The target is a DUF6894 domain-containing protein from Bradyrhizobium.

Target sequence: MRRYHFDLVDTNSVTDAGGALLADDDQARNVARDLAQEVRETRPQLVGRGYGISVRAANGAEVFRVEIDPKKENGR

Starting antibody Fv, numbered sequentially along each chain: VH: EVQLQESGPSLVKPSQTLSLTCSVTGDSITSGYWSWIRKFPGNKLEYMGYIDYDGDTYYHPSLKSRISITRDTSKNQYYLQLNSVTTEDTATYYCARGSFDYWGQGTSVTVSS VL: DIVLTQSPATLSVTPGDSVSLSCRASQSVGEKLHWYQQKSHESPRLLIKYAYLDMSGIPSRFSGSGSGTDFTLSINSVETEDFGMYFCQQSSNKPLTFGGGTKLEIK

Predicted starting complex, target first:
Amino acid sequence: MRRYHFDLVDTNSVTDAGGALLADDDQARNVARDLAQEVRETRPQLVGRGYGISVRAANGAEVFRVEIDPKKENGR
Amino acid sequence: EVQLQESGPSLVKPSQTLSLTCSVTGDSITSGYWSWIRKFPGNKLEYMGYIDYDGDTYYHPSLKSRISITRDTSKNQYYLQLNSVTTEDTATYYCARGSFDYWGQGTSVTVSS
Amino acid sequence: DIVLTQSPATLSVTPGDSVSLSCRASQSVGEKLHWYQQKSHESPRLLIKYAYLDMSGIPSRFSGSGSGTDFTLSINSVETEDFGMYFCQQSSNKPLTFGGGTKLEIK
Repeated sequence: MRRYHFDLVDTNSVTDAGGALLADDDQARNVARDLAQEVRETRPQLVGRGYGISVRAANGAEVFRVEIDPKKENGR
Repeated sequence: EVQLQESGPSLVKPSQTLSLTCSVTGDSITSGYWSWIRKFPGNKLEYMGYIDYDGDTYYHPSLKSRISITRDTSKNQYYLQLNSVTTEDTATYYCARGSFDYWGQGTSVTVSS
Repeated sequence: DIVLTQSPATLSVTPGDSVSLSCRASQSVGEKLHWYQQKSHESPRLLIKYAYLDMSGIPSRFSGSGSGTDFTLSINSVETEDFGMYFCQQSSNKPLTFGGGTKLEIK
């Protein structure tokens, strides 16, 4: 179990989006995808502006990022 | 800081229409989803519905025939209207932002003759 | 509608005890299960969302776990301020539904 921290980020700002104790990076990526989807649904004005969900390990280092802007592979 | 505040009557007679207002400060109701939830005596919570950023609504199926959720974007307010109330509609009514991270304080409504 | 069944209905504990509150869904909700605390005469307070994610300002003694149909809210070393009602809520399917609640009370 590892501590992860989640932030909503753009070029100029960081907003705390919570923390979780999770089994691995794959589970953390799933949480980040859920957060990204919530932002797209509840704050559509942020879509298209380069926002992402930054996932940080316990040491503070970003391990990966999930963009909130949807890719065009599959609109469904 | 986002704040929601319910207002309206605390007593409504059976068969009348319950009308409540949610006043929102610190965020725009044209952003995201805005919900009504009620809590019955006995601690049962019921999600009633929402109005979204485009003004589209969703209503719980059991309420669909008698509920209306509307808004006034110039006042940053949204509204609950529940028609043909009975004593079973006695509850505390809350408004909440769609992620449910911010709730109003709740307003107690009694339906009684 | 997805029914959320919370157990136990009442949990009587002494401050310092560690407890687990259960929420079971009638069908899979994935990780779209959220936990709220409601103290007497207050509005619900979001504690955990997406089964695991603790909200800003929530004490670290609260944690969530589970996926699919079985979920747990854990409180390590209950404090006197923790007594009250706890509700789970799913956002996987409309209508959004809440569990019946667990009352955490002093023994």

All structures and binding effects below are computational predictions, not experimental measurements.

## Round 1: VH S31D and VL S92Y

VH Ser31, in CDR-H1, hydrogen-bonds to target Gln45, while VL Ser92, in CDR-L3, has no persistent contact. Bearing S31D and S92Y, the binder is predicted to bind with roughly unchanged strength, and neither is retained. VH Asp31 keeps the hydrogen bond and rests against Gln45; VL Tyr92 forms no lasting contact.

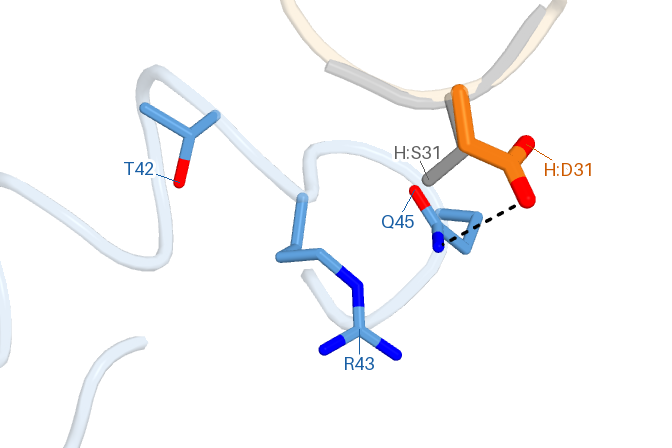
VH S31D near target Thr42, Arg43 and Gln45, with the old side chain gray, the new one orange and target residues blue. Only one of the repeated predictions is pictured each time, with dashes for its possible hydrogen bonds; the text goes by what most predictions agree on, which may be fewer bonds.

## Round 2: VL K49Y and S56E

Framework residue VL Lys49 forms a salt bridge with Glu38 on a target helix, and VL Ser56, in CDR-L2, hydrogen-bonds to target Asp16. Introducing K49Y and S56E lowers the predicted affinity. No reliable pose emerges. Losing the salt bridge or placing a carboxylate beside Asp16 could each be responsible.

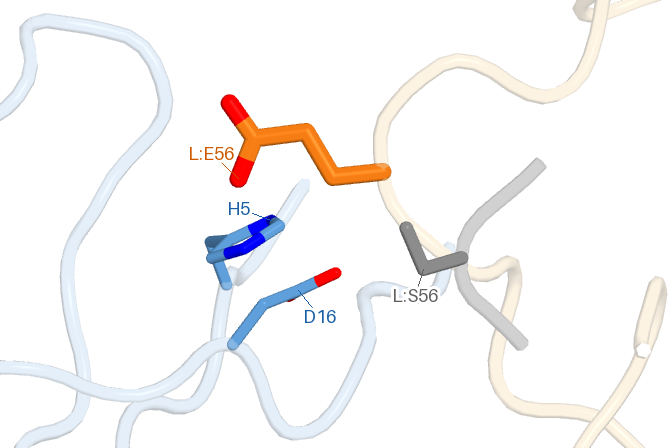
VL S56E with target His5 and Asp16.

## Round 3: VL L53F and S56R

VL Leu53, in CDR-L2, lies against target Phe6, Gly18, Gly19 and Leu35, where strands meet a helix; VL Ser56 bonds to Asp16. With L53F and S56R, the binder is expected to bind less avidly. Its placement becomes uncertain. Arginine could in principle pair with Asp16, but either larger side chain may crowd the interface.

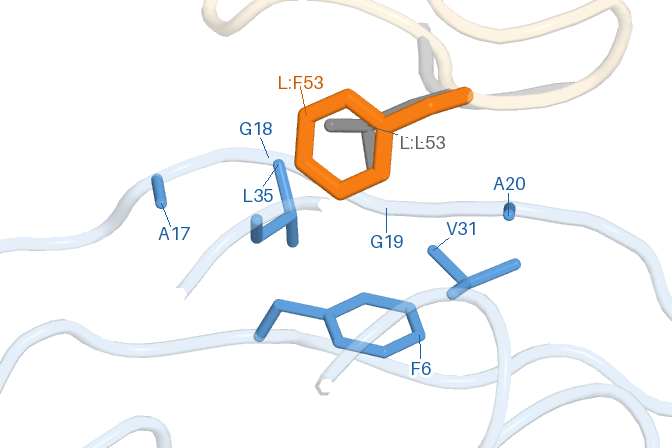
VL L53F among target Phe6, Gly18, Gly19, Val31 and Leu35.

## Round 4: VH S31Q and VL L53W

VH Ser31 bonds to target Gln45, and VL Leu53 occupies the nonpolar patch around target Phe6. Relative to the working design, S31Q and L53W make a poorer predicted binder. The model finds no dependable arrangement. Tryptophan may be too bulky for the patch, though the glutamine could also contribute.

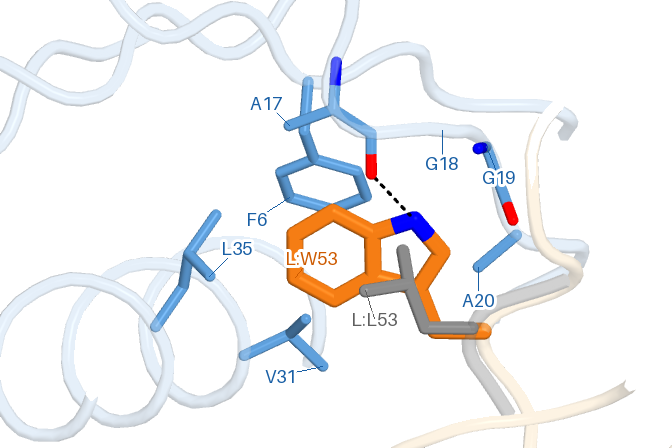
VL L53W beside target Phe6, Gly18, Gly19 and Leu35.

## Round 5: VL L53W and S56D

L53W again replaces the leucine facing target Phe6 and Leu35, while S56D replaces the serine bonded to target Asp16. The binder's modelled grip is thereby loosened. The pose is again unresolved. A second loss with tryptophan suggests crowding, but repulsion between VL Asp56 and Asp16 is also plausible.

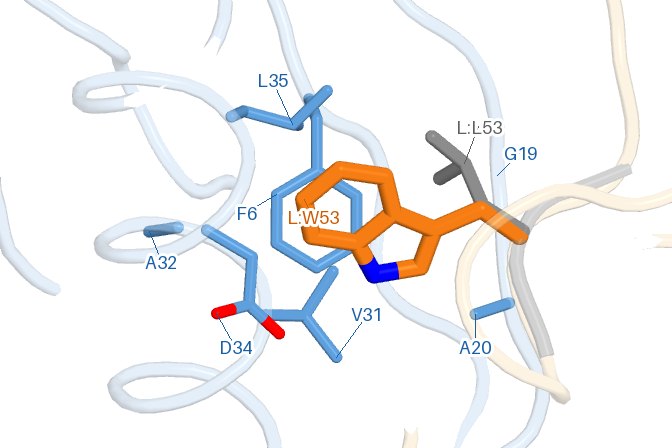
VL L53W, laid onto the earlier design's pose, near target Phe6, Gly19, Val31 and Leu35.

## Round 6: VH S31N and R97E

VH Ser31 bonds to target Gln45, and VH Arg97, in CDR-H3, sits near the like-charged Arg43 of a target loop. Bearing S31N and R97E, the binder has about the same predicted binding strength, and the working design stands. VH Asn31 touches Gln45 without the hydrogen bond, and VH Glu97 only grazes Thr42. One charge conflict disappears, but another arises between VH Asp101 and target Glu38, perhaps cancelling any benefit.

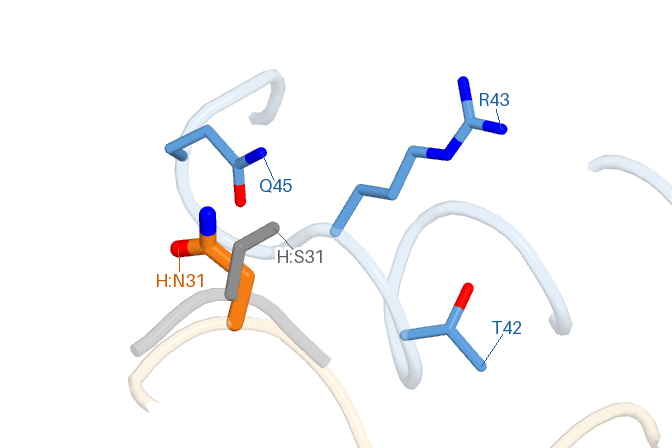
VH S31N with target Thr42, Arg43 and Gln45.

## Round 7: VH G32L and R97Q

VH Gly32, in CDR-H1, shares a backbone hydrogen bond with target Thr42, and VH Arg97 neighbors target Arg43. Introducing G32L and R97Q reduces the computed affinity. No trustworthy pose results. Since position 97 tolerated glutamate, the likelier cause is leucine obstructing the close backbone approach that glycine allows.

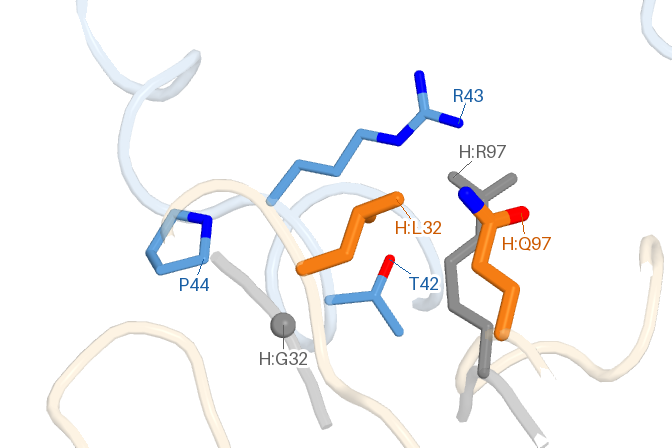
VH G32L and R97Q near target Thr42, Arg43 and Pro44.

## Round 8: VL K49V and D54Q

VL Lys49 pairs with target Glu38. VL Asp54, in CDR-L2, pairs with target Arg3 and hydrogen-bonds to the backbone of Gly19 on a strand. With K49V and D54Q, the binder is predicted to bind less avidly. The complex is poorly defined. Both salt bridges are removed together, so their contributions cannot be separated here.

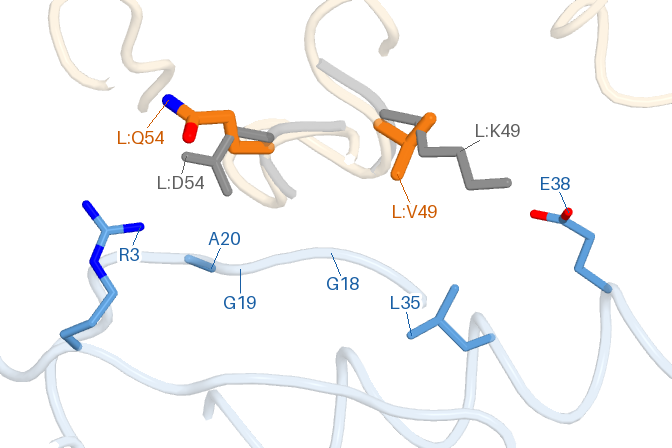
VL D54Q and K49V, laid onto the earlier design's pose, with target Arg3, Gly19 and Glu38.

## Round 9: VH Y33V

VH Tyr33, in CDR-H1, leans against Glu41 and Thr42 near the end of a target helix. Relative to the working design, Y33V makes a better predicted binder and is carried forward. VH Val33 gives up Glu41 but keeps its contact with Thr42 and adds a backbone hydrogen bond to it, while VH Ser31 settles against target Gln45. The smaller side chain probably lets the loop sit closer.

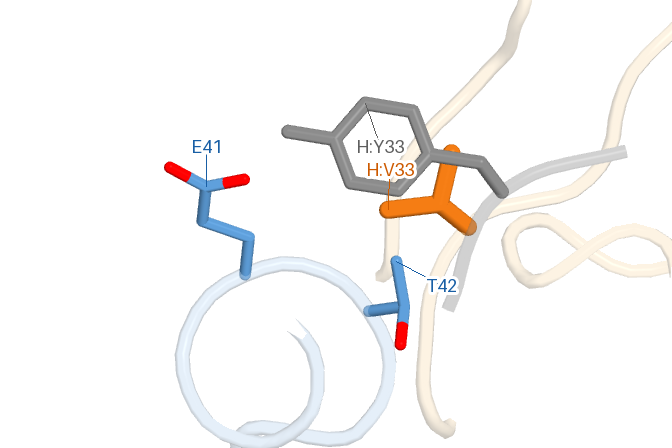
VH Y33V with target Glu41 and Thr42.

## Round 10: VH G32D and VL Y52L

VH Gly32 now lightly brushes target residues Thr42 through Gln45. VL Tyr52, in CDR-L2, contacts target Leu22 and hydrogen-bonds to Gln27. The binder is altered by G32D and Y52L, and its predicted grip is greatly loosened. No credible pose remains. Aspartate may crowd CDR-H1, and leucine cannot supply tyrosine's hydrogen bond.

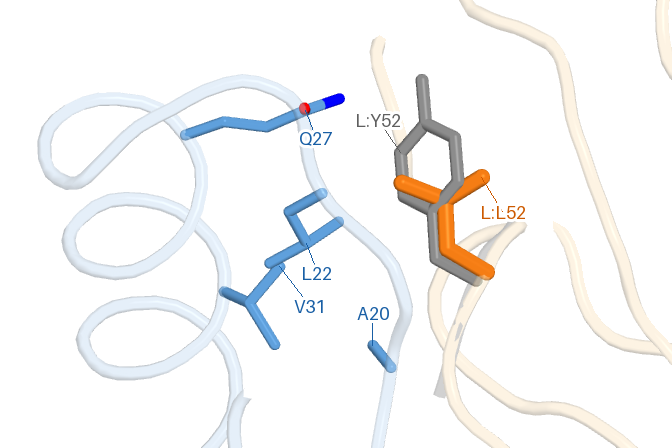
VL Y52L, laid onto the earlier design's pose, near target Leu22, Gln27 and Val31.

## Round 11: VL K49V and L53V

VL Lys49 supplies the salt bridge to target Glu38, and VL Leu53 covers the patch around target Phe6 and Leu35. Bearing K49V and L53V, the binder is predicted to bind far less strongly. Its position cannot be established. Valine lacks the lysine's charge and may be too short to replace the leucine; either could matter.

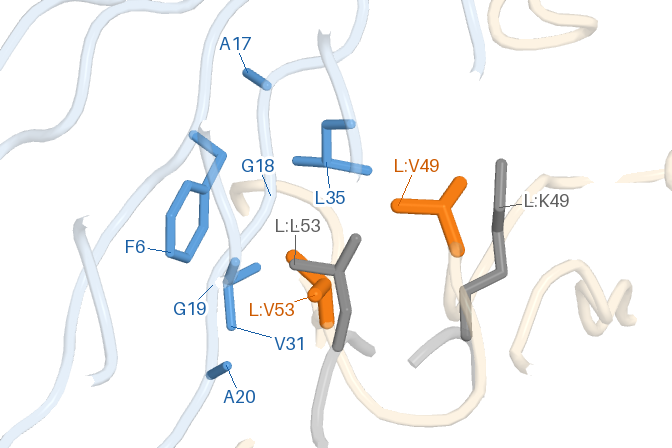
VL L53V and K49V with target Phe6, Gly18, Gly19 and Leu35.

## Round 12: VL Y52L

VL Tyr52 spans Leu22 on a target strand and Gln27 on a helix. Introducing Y52L alone sharply lowers the predicted affinity. The pose is again indeterminate. This substitution suffices to explain a loss like that of round 10, and suggests that the site needs tyrosine's ring, its hydroxyl, or both.

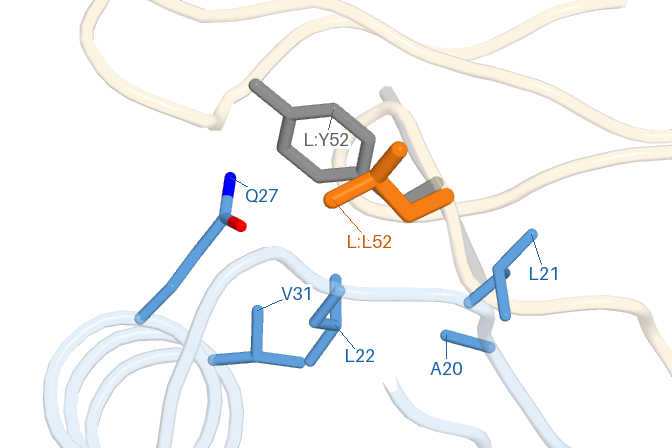
VL Y52L beside target Ala20, Leu22, Gln27 and Val31.

## Round 13: VH S99G and VL K32M

VH Ser99, in CDR-H3, skims target Glu38 and Thr42, and VL Lys32, in CDR-L1, skims target Asp34. With S99G and K32M, the binder is expected to bind less avidly. The same faint contacts persist and do not explain the loss. Greater loop flexibility or removal of a positive charge near an acidic surface might.

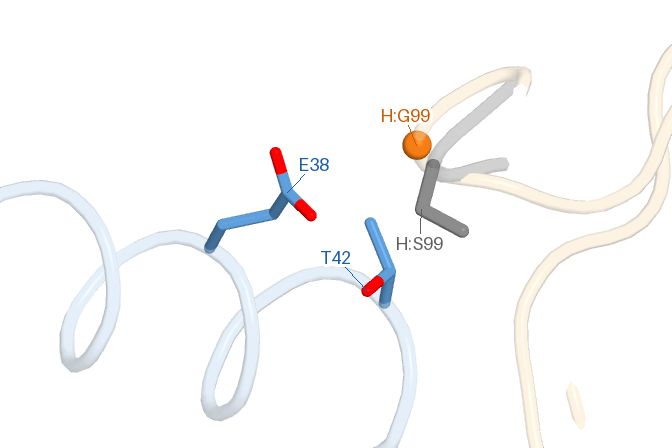
VH S99G with target Glu38 and Thr42.

## Round 14: VH S31D and G98M

VH Ser31 rests against target Gln45, and VH Gly98, in CDR-H3, hardly reaches target Thr42. Relative to the working design, S31D and G98M make a much better predicted binder, and both are retained. VH Asp31 hydrogen-bonds to target Arg43 and Gln45 through backbone atoms, VH Met98 lies against Thr42, and VL Asp54 gains a hydrogen bond to the target Gly19 backbone. S31D brought no evident gain in round 1, so the benefit may depend on the methionine, on VH Val33, or on the combination.

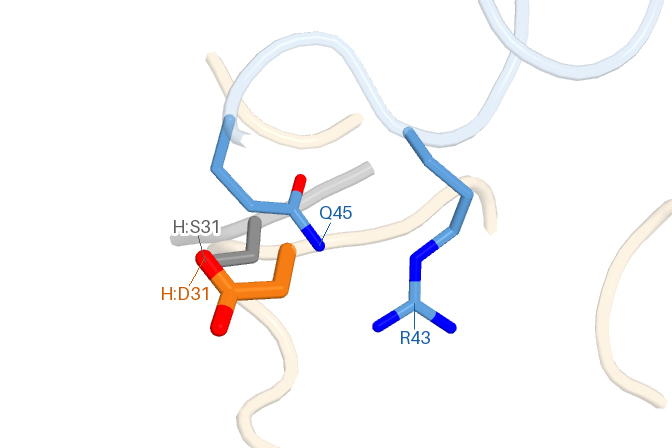
VH S31D with target Arg43 and Gln45.

## Round 15: VH D27E and VL Y52W

VH Asp27, in CDR-H1, now forms a salt bridge with target Arg43, while VL Tyr52 contacts target Leu22 and bonds to Gln27. The binder is altered by D27E and Y52W, and its computed grip is much weakened. VH Glu27 holds no stable contact. VL Trp52 touches Leu22, Gln27 and Val31 but loses the hydrogen bond, and VL Asp54 loses one to target Gly19. Extra nonpolar contact apparently cannot replace these polar interactions.

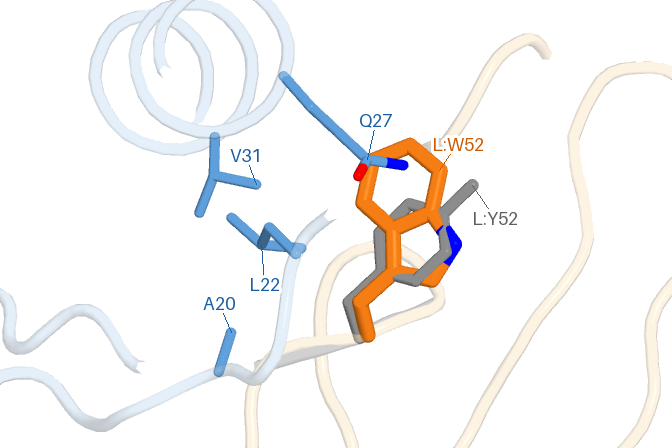
VL Y52W among target Ala20, Leu22, Gln27 and Val31.

## Round 16: VH S99P and VL D54Q

VH Ser99 now lies against target Glu38, and VL Asp54 engages target Arg3 and Gly19. Bearing S99P and D54Q, the binder is predicted to bind more strongly, and both join the working design. VH Pro99 keeps the Glu38 contact, whereas VL Gln54 keeps only the backbone-to-backbone bond with Gly19. VL Ser56 nestles against target Asp16, but VH Asp31 loses its bond to Gln45 and VH Met98 its contact with Thr42. These contacts do not account for the gain; proline may stiffen CDR-H3. Tolerance of D54Q here points toward K49V in round 8.

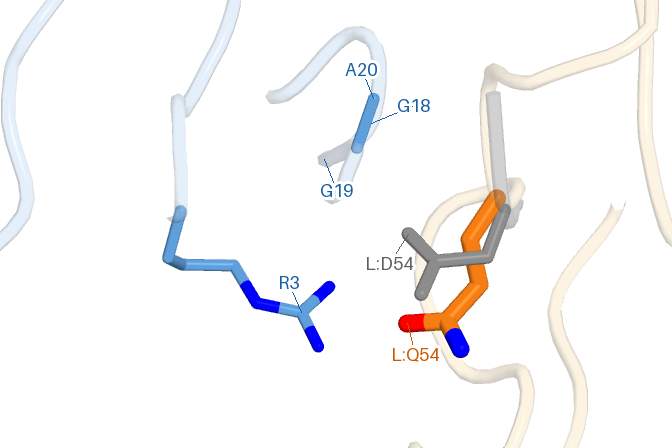
VL D54Q near target Arg3, Gly18, Gly19 and Ala20.

## Round 17: VH F100L and VL Q54L

VH Phe100, in CDR-H3, makes no consistent target contact, and VL Gln54 shares a backbone bond with target Gly19. Introducing F100L and Q54L leaves the predicted affinity about the same, and neither is retained. VH Leu100 forms no lasting contact, and VL Leu54 preserves the bond, consistent with the backbone mattering more than the side chain here.

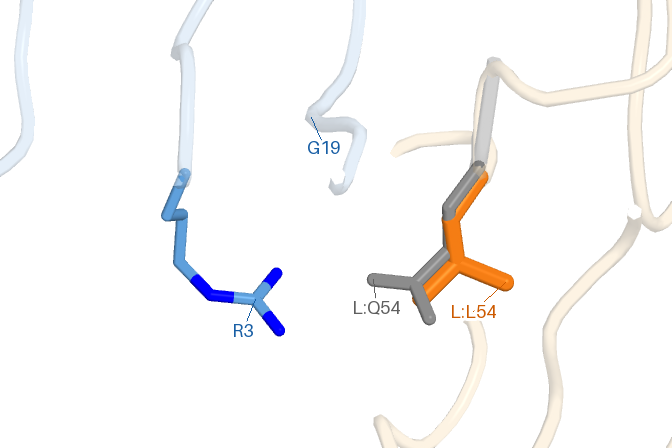
VL Q54L with target Arg3 and Gly19.

## The resulting design

The best design is that of round 16, carrying VH S31D, Y33V, G98M and S99P with VL D54Q. It has a confidently modelled interface and is predicted to bind far better than the starting Fv.

Final sequence: VH: EVQLQESGPSLVKPSQTLSLTCSVTGDSITDGVWSWIRKFPGNKLEYMGYIDYDGDTYYHPSLKSRISITRDTSKNQYYLQLNSVTTEDTATYYCARMPFDYWGQGTSVTVSS VL: DIVLTQSPATLSVTPGDSVSLSCRASQSVGEKLHWYQQKSHESPRLLIKYAYLQMSGIPSRFSGSGSGTDFTLSINSVETEDFGMYFCQQSSNKPLTFGGGTKLEIK

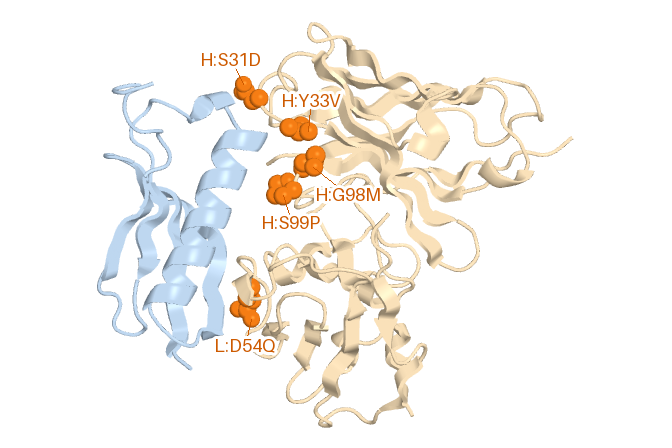
The final complex, with the target pale blue, the binder pale orange and side chains that differ from the start as orange spheres.

## What the predictions favor

The predictions favor preserving the VL contacts in and beside CDR-L2: Tyr52 at target Leu22 and Gln27, a medium-sized aliphatic Leu53 against Phe6 and Leu35, Lys49 paired with Glu38, and a small polar Ser56 at Asp16. Only Tyr52 is tested alone; the other preferences rest on paired substitutions. VL Tyr50, bonded to Glu38, is untested. VL position 54 keeps its backbone bond to Gly19 with several side chains, and the Arg3 salt bridge appears dispensable.

On VH, they favor compact residues near target Thr42, namely Val33 and probably Gly32, with Asp27 and Asp31 facing Arg43 and Gln45. Met98 and Pro99 in CDR-H3 each arrive as half of a beneficial pair.

The changes to avoid are replacing VL Tyr52, resizing VL Leu53, removing the charge of VL Lys49, charging VL position 56 and adding a side chain at VH position 32, each of which accompanies weaker predicted binding.